Designing a minibinder against a TfoX N-terminal domain-containing protein

This site poses a problem of mixed chemistry: its mostly helical surface sets leucine, valine and proline among polar and charged side chains, many of them acidic. A binder has to cover the oily parts while accommodating their polar neighbours. The target is a TfoX N-terminal domain-containing protein from Microbacteriaceae, possibly one domain of it.

Target sequence: MVSSVAATESYENLAVLMRDEEGVAVTGDGLTVHGTVFAFLDGDDLVVELPAARGADLQERGIARAHAAEGSPARDWVRVDDQQLWPELAGEAHTFVGEPAVGGDS

Starting binder, 91 residues: DDEEEDEDEDEEIYRIIFYILYDIVYKLIMYLYRRFGDKNKPINWLYNIFKRIVEDFENEEEDYYEDAYRLFHLMRMLIKLLRRLKREEED

A model of the two together, with the target as the first chain:
Amino acid sequence: MVSSVAATESYENLAVLMRDEEGVAVTGDGLTVHGTVFAFLDGDDLVVELPAARGADLQERGIARAHAAEGSPARDWVRVDDQQLWPELAGEAHTFVGEPAVGGDS
Amino acid sequence: DDEEEDEDEDEEIYRIIFYILYDIVYKLIMYLYRRFGDKNKPINWLYNIFKRIVEDFENEEEDYYEDAYRLFHLMRMLIKLLRRLKREEED
């Protein structure tokens, strides 16, 4: 997907902020926490993995749209083009993805 | 009969929280500008987001919880940016 210059620059700013969060690395596949992608840019959308209930609520309110990951549709990804929400939702995705698998809470 | 009034009080509480967060976030942004200048891209990006959240608050009376929640997360990002920039100065 081709991203606009504005979306790319905004994503780069988000990445600068997120890479100081616990376990975060900026990679070609997106923002990862402990090696697992939790957010990435696709076109002009930030794509984030959120708890199913949160993602469904955002979609019901018209704030986000569903995203189906090709080849592996088991994760609950949503697409958000409103940049004022990017820090909030990236933070939520970082917490969600980073806590269950590697020992953030265990 | 008291729980209906609690819902109205919750909305007012979130409106008050928004104003408190507004003051904190504005002061953080102004402090960052004073200390690090006006050419830092993440500071400018977060300030632009702040301005949009405030515009939405002024235009949307029903969503005070969401407005406050967005501003709280912005505050968290500003604090982490401040810590990062202070570390970079000391190096």

All structures and outcomes here come from computation, not experiment. Each variant carries replacements in the binder and is compared with the reference, the best design so far.

Problem: Predict the direction in which Y69R shifts affinity for the target.

Solution: Neither direction; predicted affinity is about unchanged, and the reference stays. Binder Tyr69, in helix 3, packs against target Glu88 and hydrogen-bonds to Glu92. Arginine forms salt bridges with both but approaches target Arg54, whose repulsion may offset the gain.

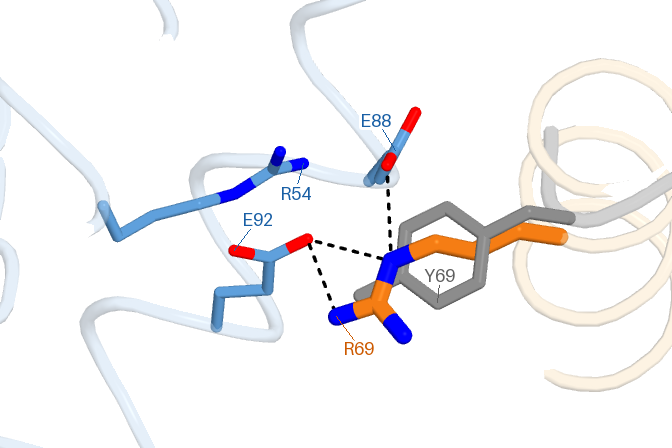
Y69R with target Arg54, Glu88 and Glu92; close-ups show old side chains gray, new ones orange and target residues blue. Here and below, any dashes link polar atoms that lie close in one sampled model; the discussion ignores those that don't recur across predictions.

Problem: Does P42Y make the modelled association less stable?

Solution: Yes, much less stable in the model, so it is dropped. Binder Pro42, in helix 2, rests against target Val16. Tyrosine yields no reliable pose, perhaps because its bulky ring cannot fit there.

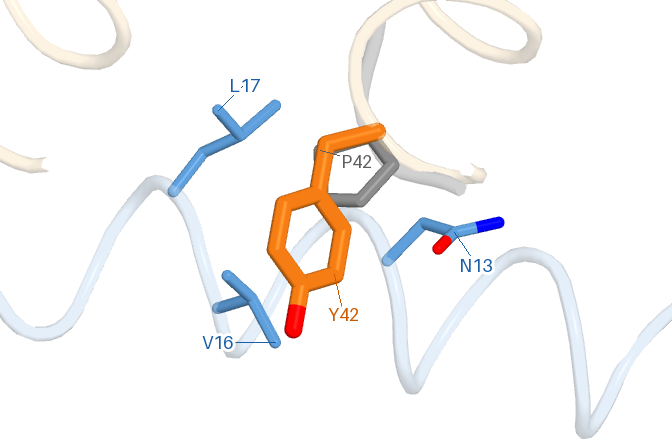
P42Y overlaid on the reference pose, with target Asn13, Val16 and Leu17.

Problem: Should I prioritize D56E when choosing which binders to make?

Solution: No particular reason; predicted binding is similar, and the reference stands. Binder Asp56, in helix 2, hydrogen-bonds to target Gln84. The longer glutamate keeps that bond but nears the like charge of target Asp82.

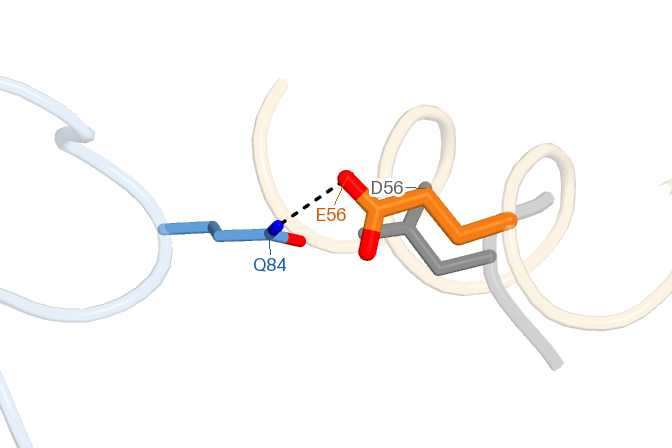
D56E with target Gln84.

Problem: Which way is P42Q expected to shift affinity?

Solution: Upward; predicted affinity rises, and this becomes the reference. Like proline, glutamine touches target Val16, but it also packs against Leu17 and hydrogen-bonds to Asn13. A slim, flexible amide seems to suit this partly polar spot. Binder Met77 also gains contact with target Leu17 and Pro87.

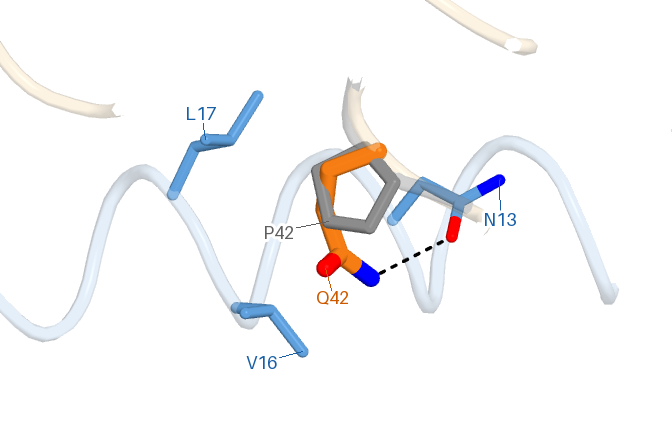
P42Q with target Asn13, Val16 and Leu17.

Problem: Is K80A predicted to make the association less stable?

Solution: No, the modelled association becomes more stable, and K80A is carried forward. Binder Lys80, in helix 3, forms a salt bridge with target Glu21, which alanine scarcely reaches. Meanwhile binder Met77 gains packing on target Met18, and binder Arg84 on target Arg19. Small, helix-favoring alanine may let its neighbours settle closer.

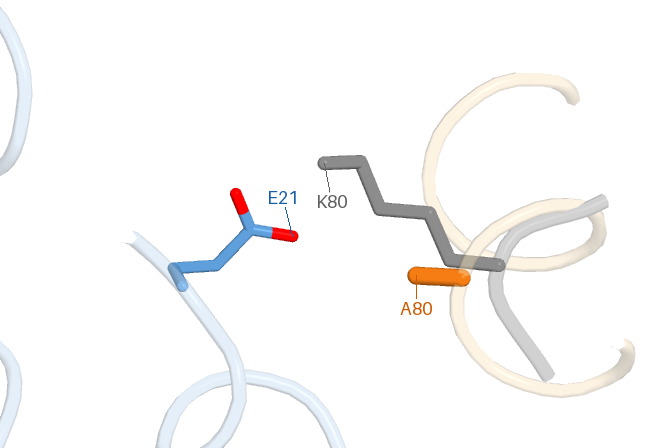
K80A with target Glu21.

Problem: Should I prioritize R52Q with R87M?

Solution: No particular reason; computed binding hardly moves, and neither is kept. Binder position 52, in helix 2, packs against target Gln84 either way. Methionine at 87, in helix 3, gives up a salt bridge to target Asp20, while binder Arg70 gains a hydrogen bond to target Gln84. The effects may be small or may cancel.

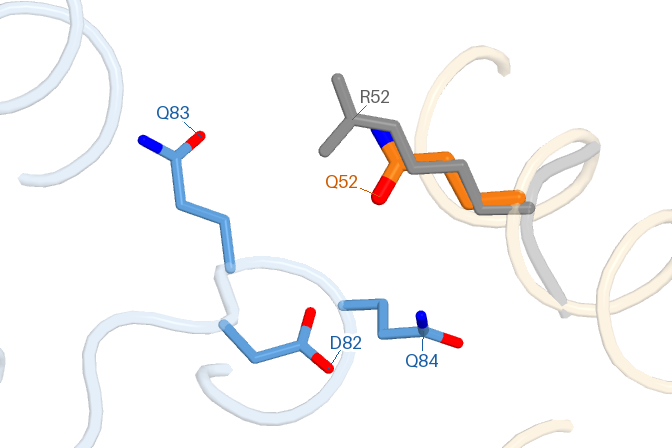
R52Q with target Asp82, Gln83 and Gln84.

Problem: Predict how W45F shifts affinity.

Solution: Downward; affinity likely drops, so tryptophan stays. Binder Trp45, in helix 2, hydrogen-bonds to target Ser10 and packs against Ser10, Asn13, Leu14, Leu17 and Pro87. Phenylalanine, smaller and lacking a ring NH, loses Ser10 and Leu14, which plausibly explains the drop. Binder Asp56 and Arg70 also lose contacts.

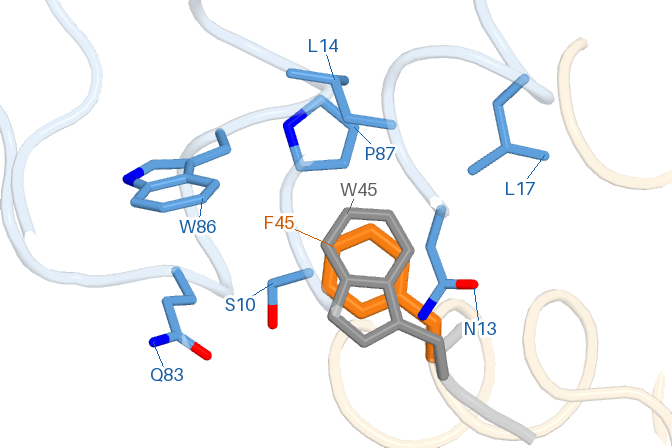
W45F with target Ser10, Asn13, Leu14, Leu17, Gln83, Trp86 and Pro87.

Problem: Do Q42E and L46P together make the modelled association less stable?

Solution: Yes, far less stable by prediction, and both are discarded. Binder Gln42 bonds to target Asn13, and binder Leu46 packs against target Leu17; the variant has no dependable pose. Proline may disrupt helix 2, and glutamate puts charge beside oily residues, but their effects cannot be separated.

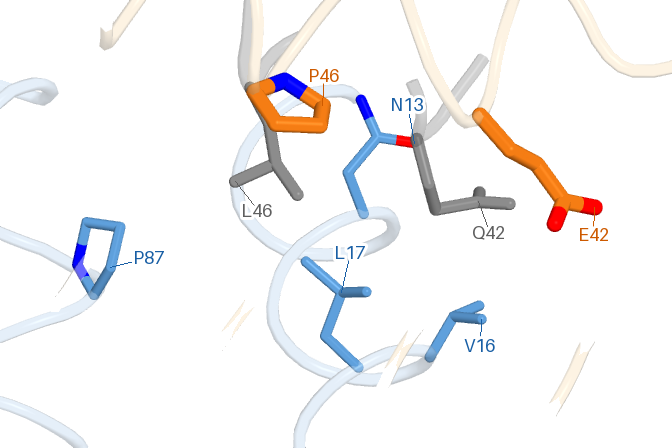
Q42E and L46P overlaid on the reference pose, with target Asn13, Val16, Leu17 and Pro87.

Problem: Should I prioritize K51N with R84I?

Solution: Yes; predicted binding rises, and both enter the reference. Binder position 51, in helix 2, makes no lasting target contact before or after. Binder Arg84, in helix 3, pairs with target Asp20 but sits near positive Arg19. Isoleucine removes that repulsion and packs against target Val16, Leu17 and Asp20. This is a plausible source of the gain, though neither replacement is tested alone.

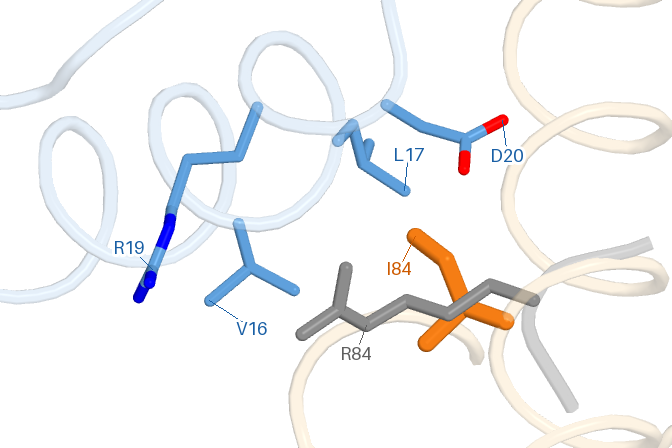
R84I with target Val16, Leu17, Arg19 and Asp20.

Problem: Predict the direction in which H73Q with L81G shifts affinity.

Solution: Downward; predicted affinity falls sharply, and the reference stays. In binder helix 3, glutamine keeps His73's contact with target Glu88 and adds Gly91, while glycine all but abandons Leu81's packing on target Leu17. The pose shifts, and binder Trp45 and Asp56 lose their hydrogen bonds. Glycine may leave a cavity and loosen the helix, although the pair shares the result.

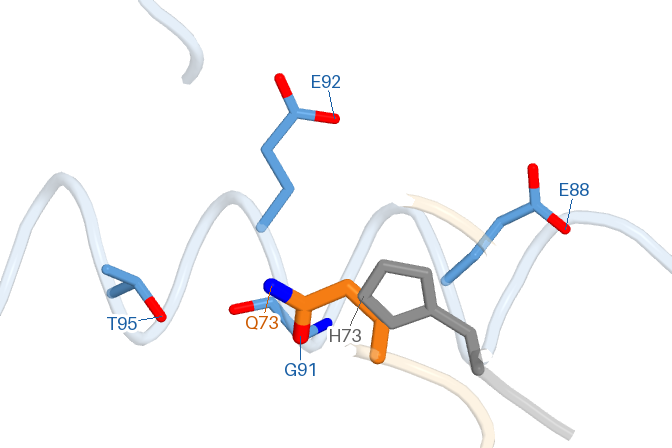
H73Q with target Glu88, Gly91, Glu92 and Thr95.

Problem: Is R70Y expected to make the association less stable?

Solution: Yes, the computed association weakens, so it is set aside. Binder Arg70, in helix 3, hydrogen-bonds to target Gln84, packs against Gln84 and Leu85, and forms a salt bridge with Glu88. Tyrosine packs against Leu85 and Glu88, which apparently cannot replace the two polar links.

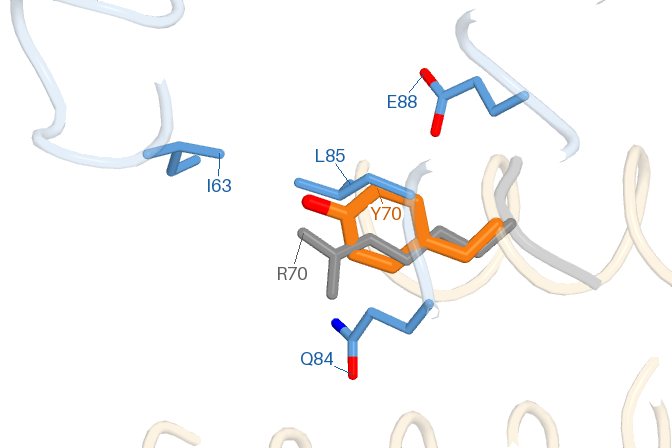
R70Y with target Ile63, Gln84, Leu85 and Glu88.

Problem: Should I prioritize Y69Q?

Solution: No, deprioritize it; predicted binding falls steeply. Binder Tyr69 lies against target Glu88 and Glu92, bonding to the latter, whereas glutamine gives no trustworthy pose. Since arginine is tolerated earlier, this position may need reach, with either a ring or a positive charge.

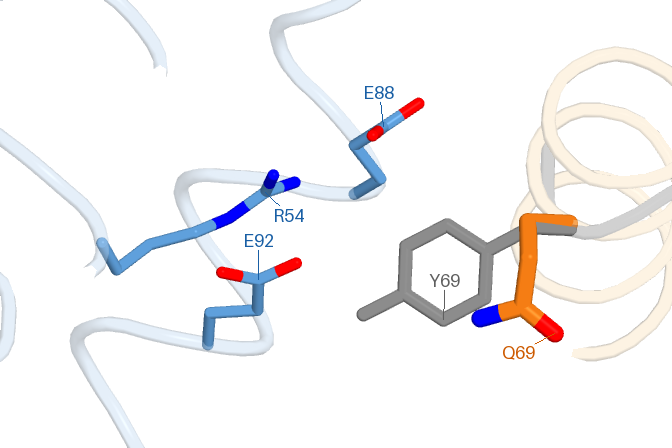
Y69Q overlaid on the reference pose, with target Arg54, Glu88 and Glu92.

Problem: Which way is Y69R with M77L expected to shift affinity?

Solution: Downward, by a large predicted margin; neither is kept. Binder Arg69 now pairs only with target Glu92 and again nears Arg54. Binder Met77, in helix 3, spans target Leu17, Met18 and Pro87, while branched leucine misses Met18. Y69R alone is neutral, which casts suspicion on M77L, but that comparison uses an earlier reference.

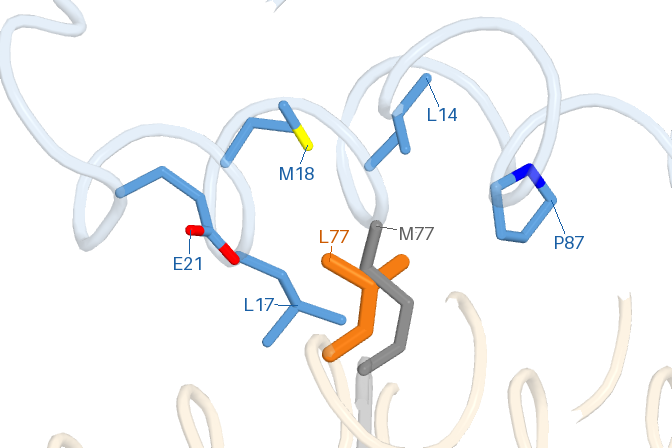
M77L with target Leu14, Leu17, Met18, Glu21 and Pro87.

Problem: Does W45H make the modelled association less stable?

Solution: Yes, much less stable in the model, and tryptophan remains. Binder Trp45 here hydrogen-bonds to target Ser10 and Gln83 while covering Asn13, Leu14 and Leu17. Histidine produces no convincing pose. It can donate a hydrogen bond but is smaller and more polar, suggesting that a broad hydrophobic ring matters.

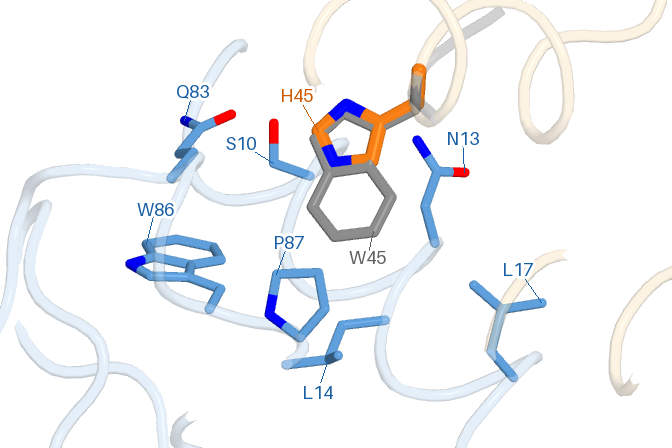
W45H overlaid on the reference pose, with target Ser10, Asn13, Leu14, Leu17, Gln83, Trp86 and Pro87.

Problem: Should I prioritize D56I with E66Q?

Solution: No particular reason; expected binding is about level, and the reference holds. Isoleucine loses binder Asp56's hydrogen bond to target Gln84. Binder Glu66, in helix 3, pairs with target Arg61 but lies near negative Glu88; glutamine trades both for a hydrogen bond to Glu88. Gains and losses may balance.

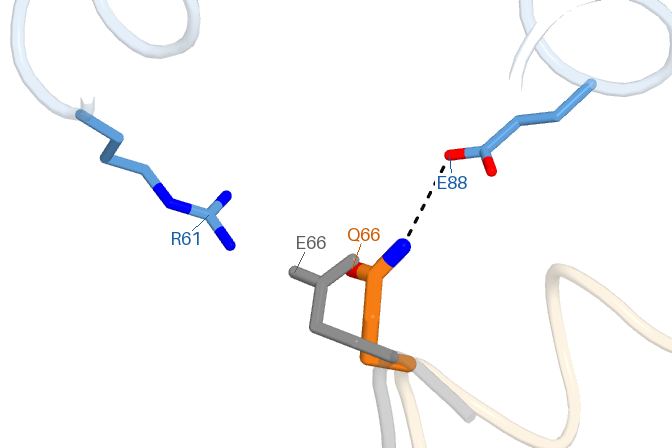
E66Q with target Arg61 and Glu88.

Problem: Predict how R70N shifts affinity.

Solution: Downward; predicted affinity drops greatly, so arginine stays. Short, neutral asparagine only grazes target Gln84, Leu85 and Glu88, all of which binder Arg70 engages. Tyrosine's milder loss suggests that both reach and polar pairing count.

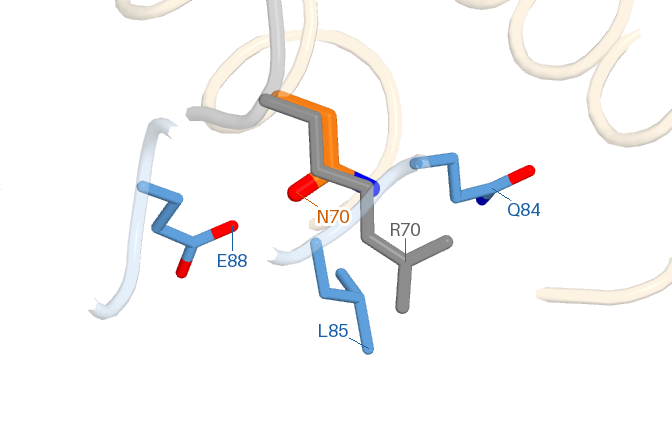
R70N with target Gln84, Leu85 and Glu88.

Problem: Are R52S and D56L together predicted to make the association less stable?

Solution: No, modelled stability is about the same, and the reference is retained. Serine packs against target Gln84, which binder Arg52 only brushes here, while leucine forfeits binder Asp56's hydrogen bond to it. That bond again appears dispensable.

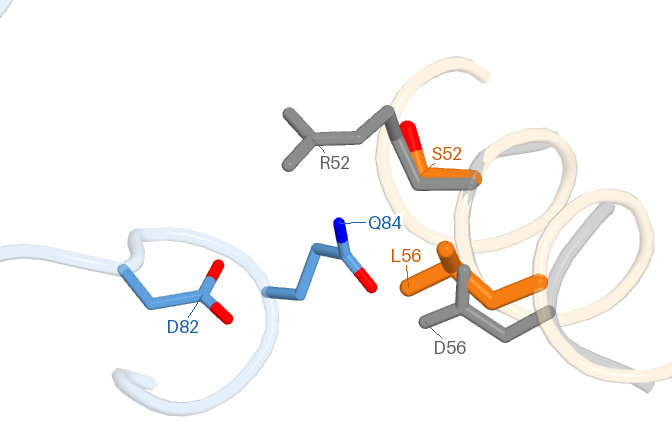
R52S and D56L with target Asp82 and Gln84.

Problem: Should I prioritize R76D with A80N?

Solution: No, deprioritize the pair; predicted binding falls heavily. In helix 3, binder Arg76 hardly reaches target Glu21, and binder Ala80 skims target Leu17 and Asp20. The variant has no credible pose, which such faint contacts do not explain. Aspartate might repel Glu21, and both new residues favor helices less.

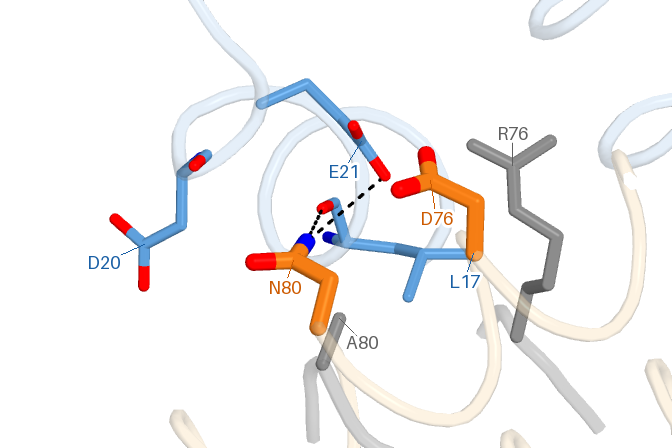
R76D and A80N with target Leu17, Asp20 and Glu21.

The best design overall carries P42Q, K51N, K80A and R84I. It is predicted to bind far better than the start, with a confidently modelled interface.

Final sequence: DDEEEDEDEDEEIYRIIFYILYDIVYKLIMYLYRRFGDKNKQINWLYNIFNRIVEDFENEEEDYYEDAYRLFHLMRMLIALLRILKREEED

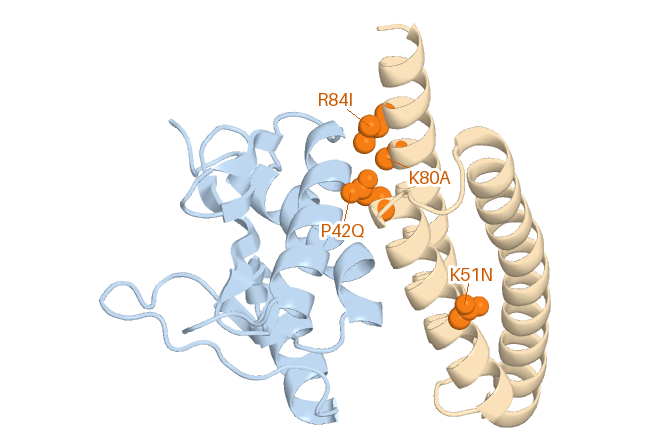
The final complex, with the target pale blue, the binder pale orange and side chains that differ from the start as orange spheres.

The predictions favor hydrophobic cover around target Leu17, supplied by binder Trp45, Leu46, Met77, Leu81 and Ile84. Position 45 does best with a large ring that also hydrogen-bonds, 42 with a slim amide reaching target Asn13, and 80 with small alanine. Around target Gln84, Glu88 and Glu92, they favor long side chains that make polar links: arginine at binder position 70, and tyrosine, or possibly arginine, at 69. Binder positions 52 and 56 appear tolerant.

They disfavor a bulky ring at binder position 42, smaller rings at 45, and short neutral amides at 69 or 70. On the evidence of paired replacements only, they also caution against proline at 46, glycine at 81, leucine at 77, and aspartate at 76 with asparagine at 80.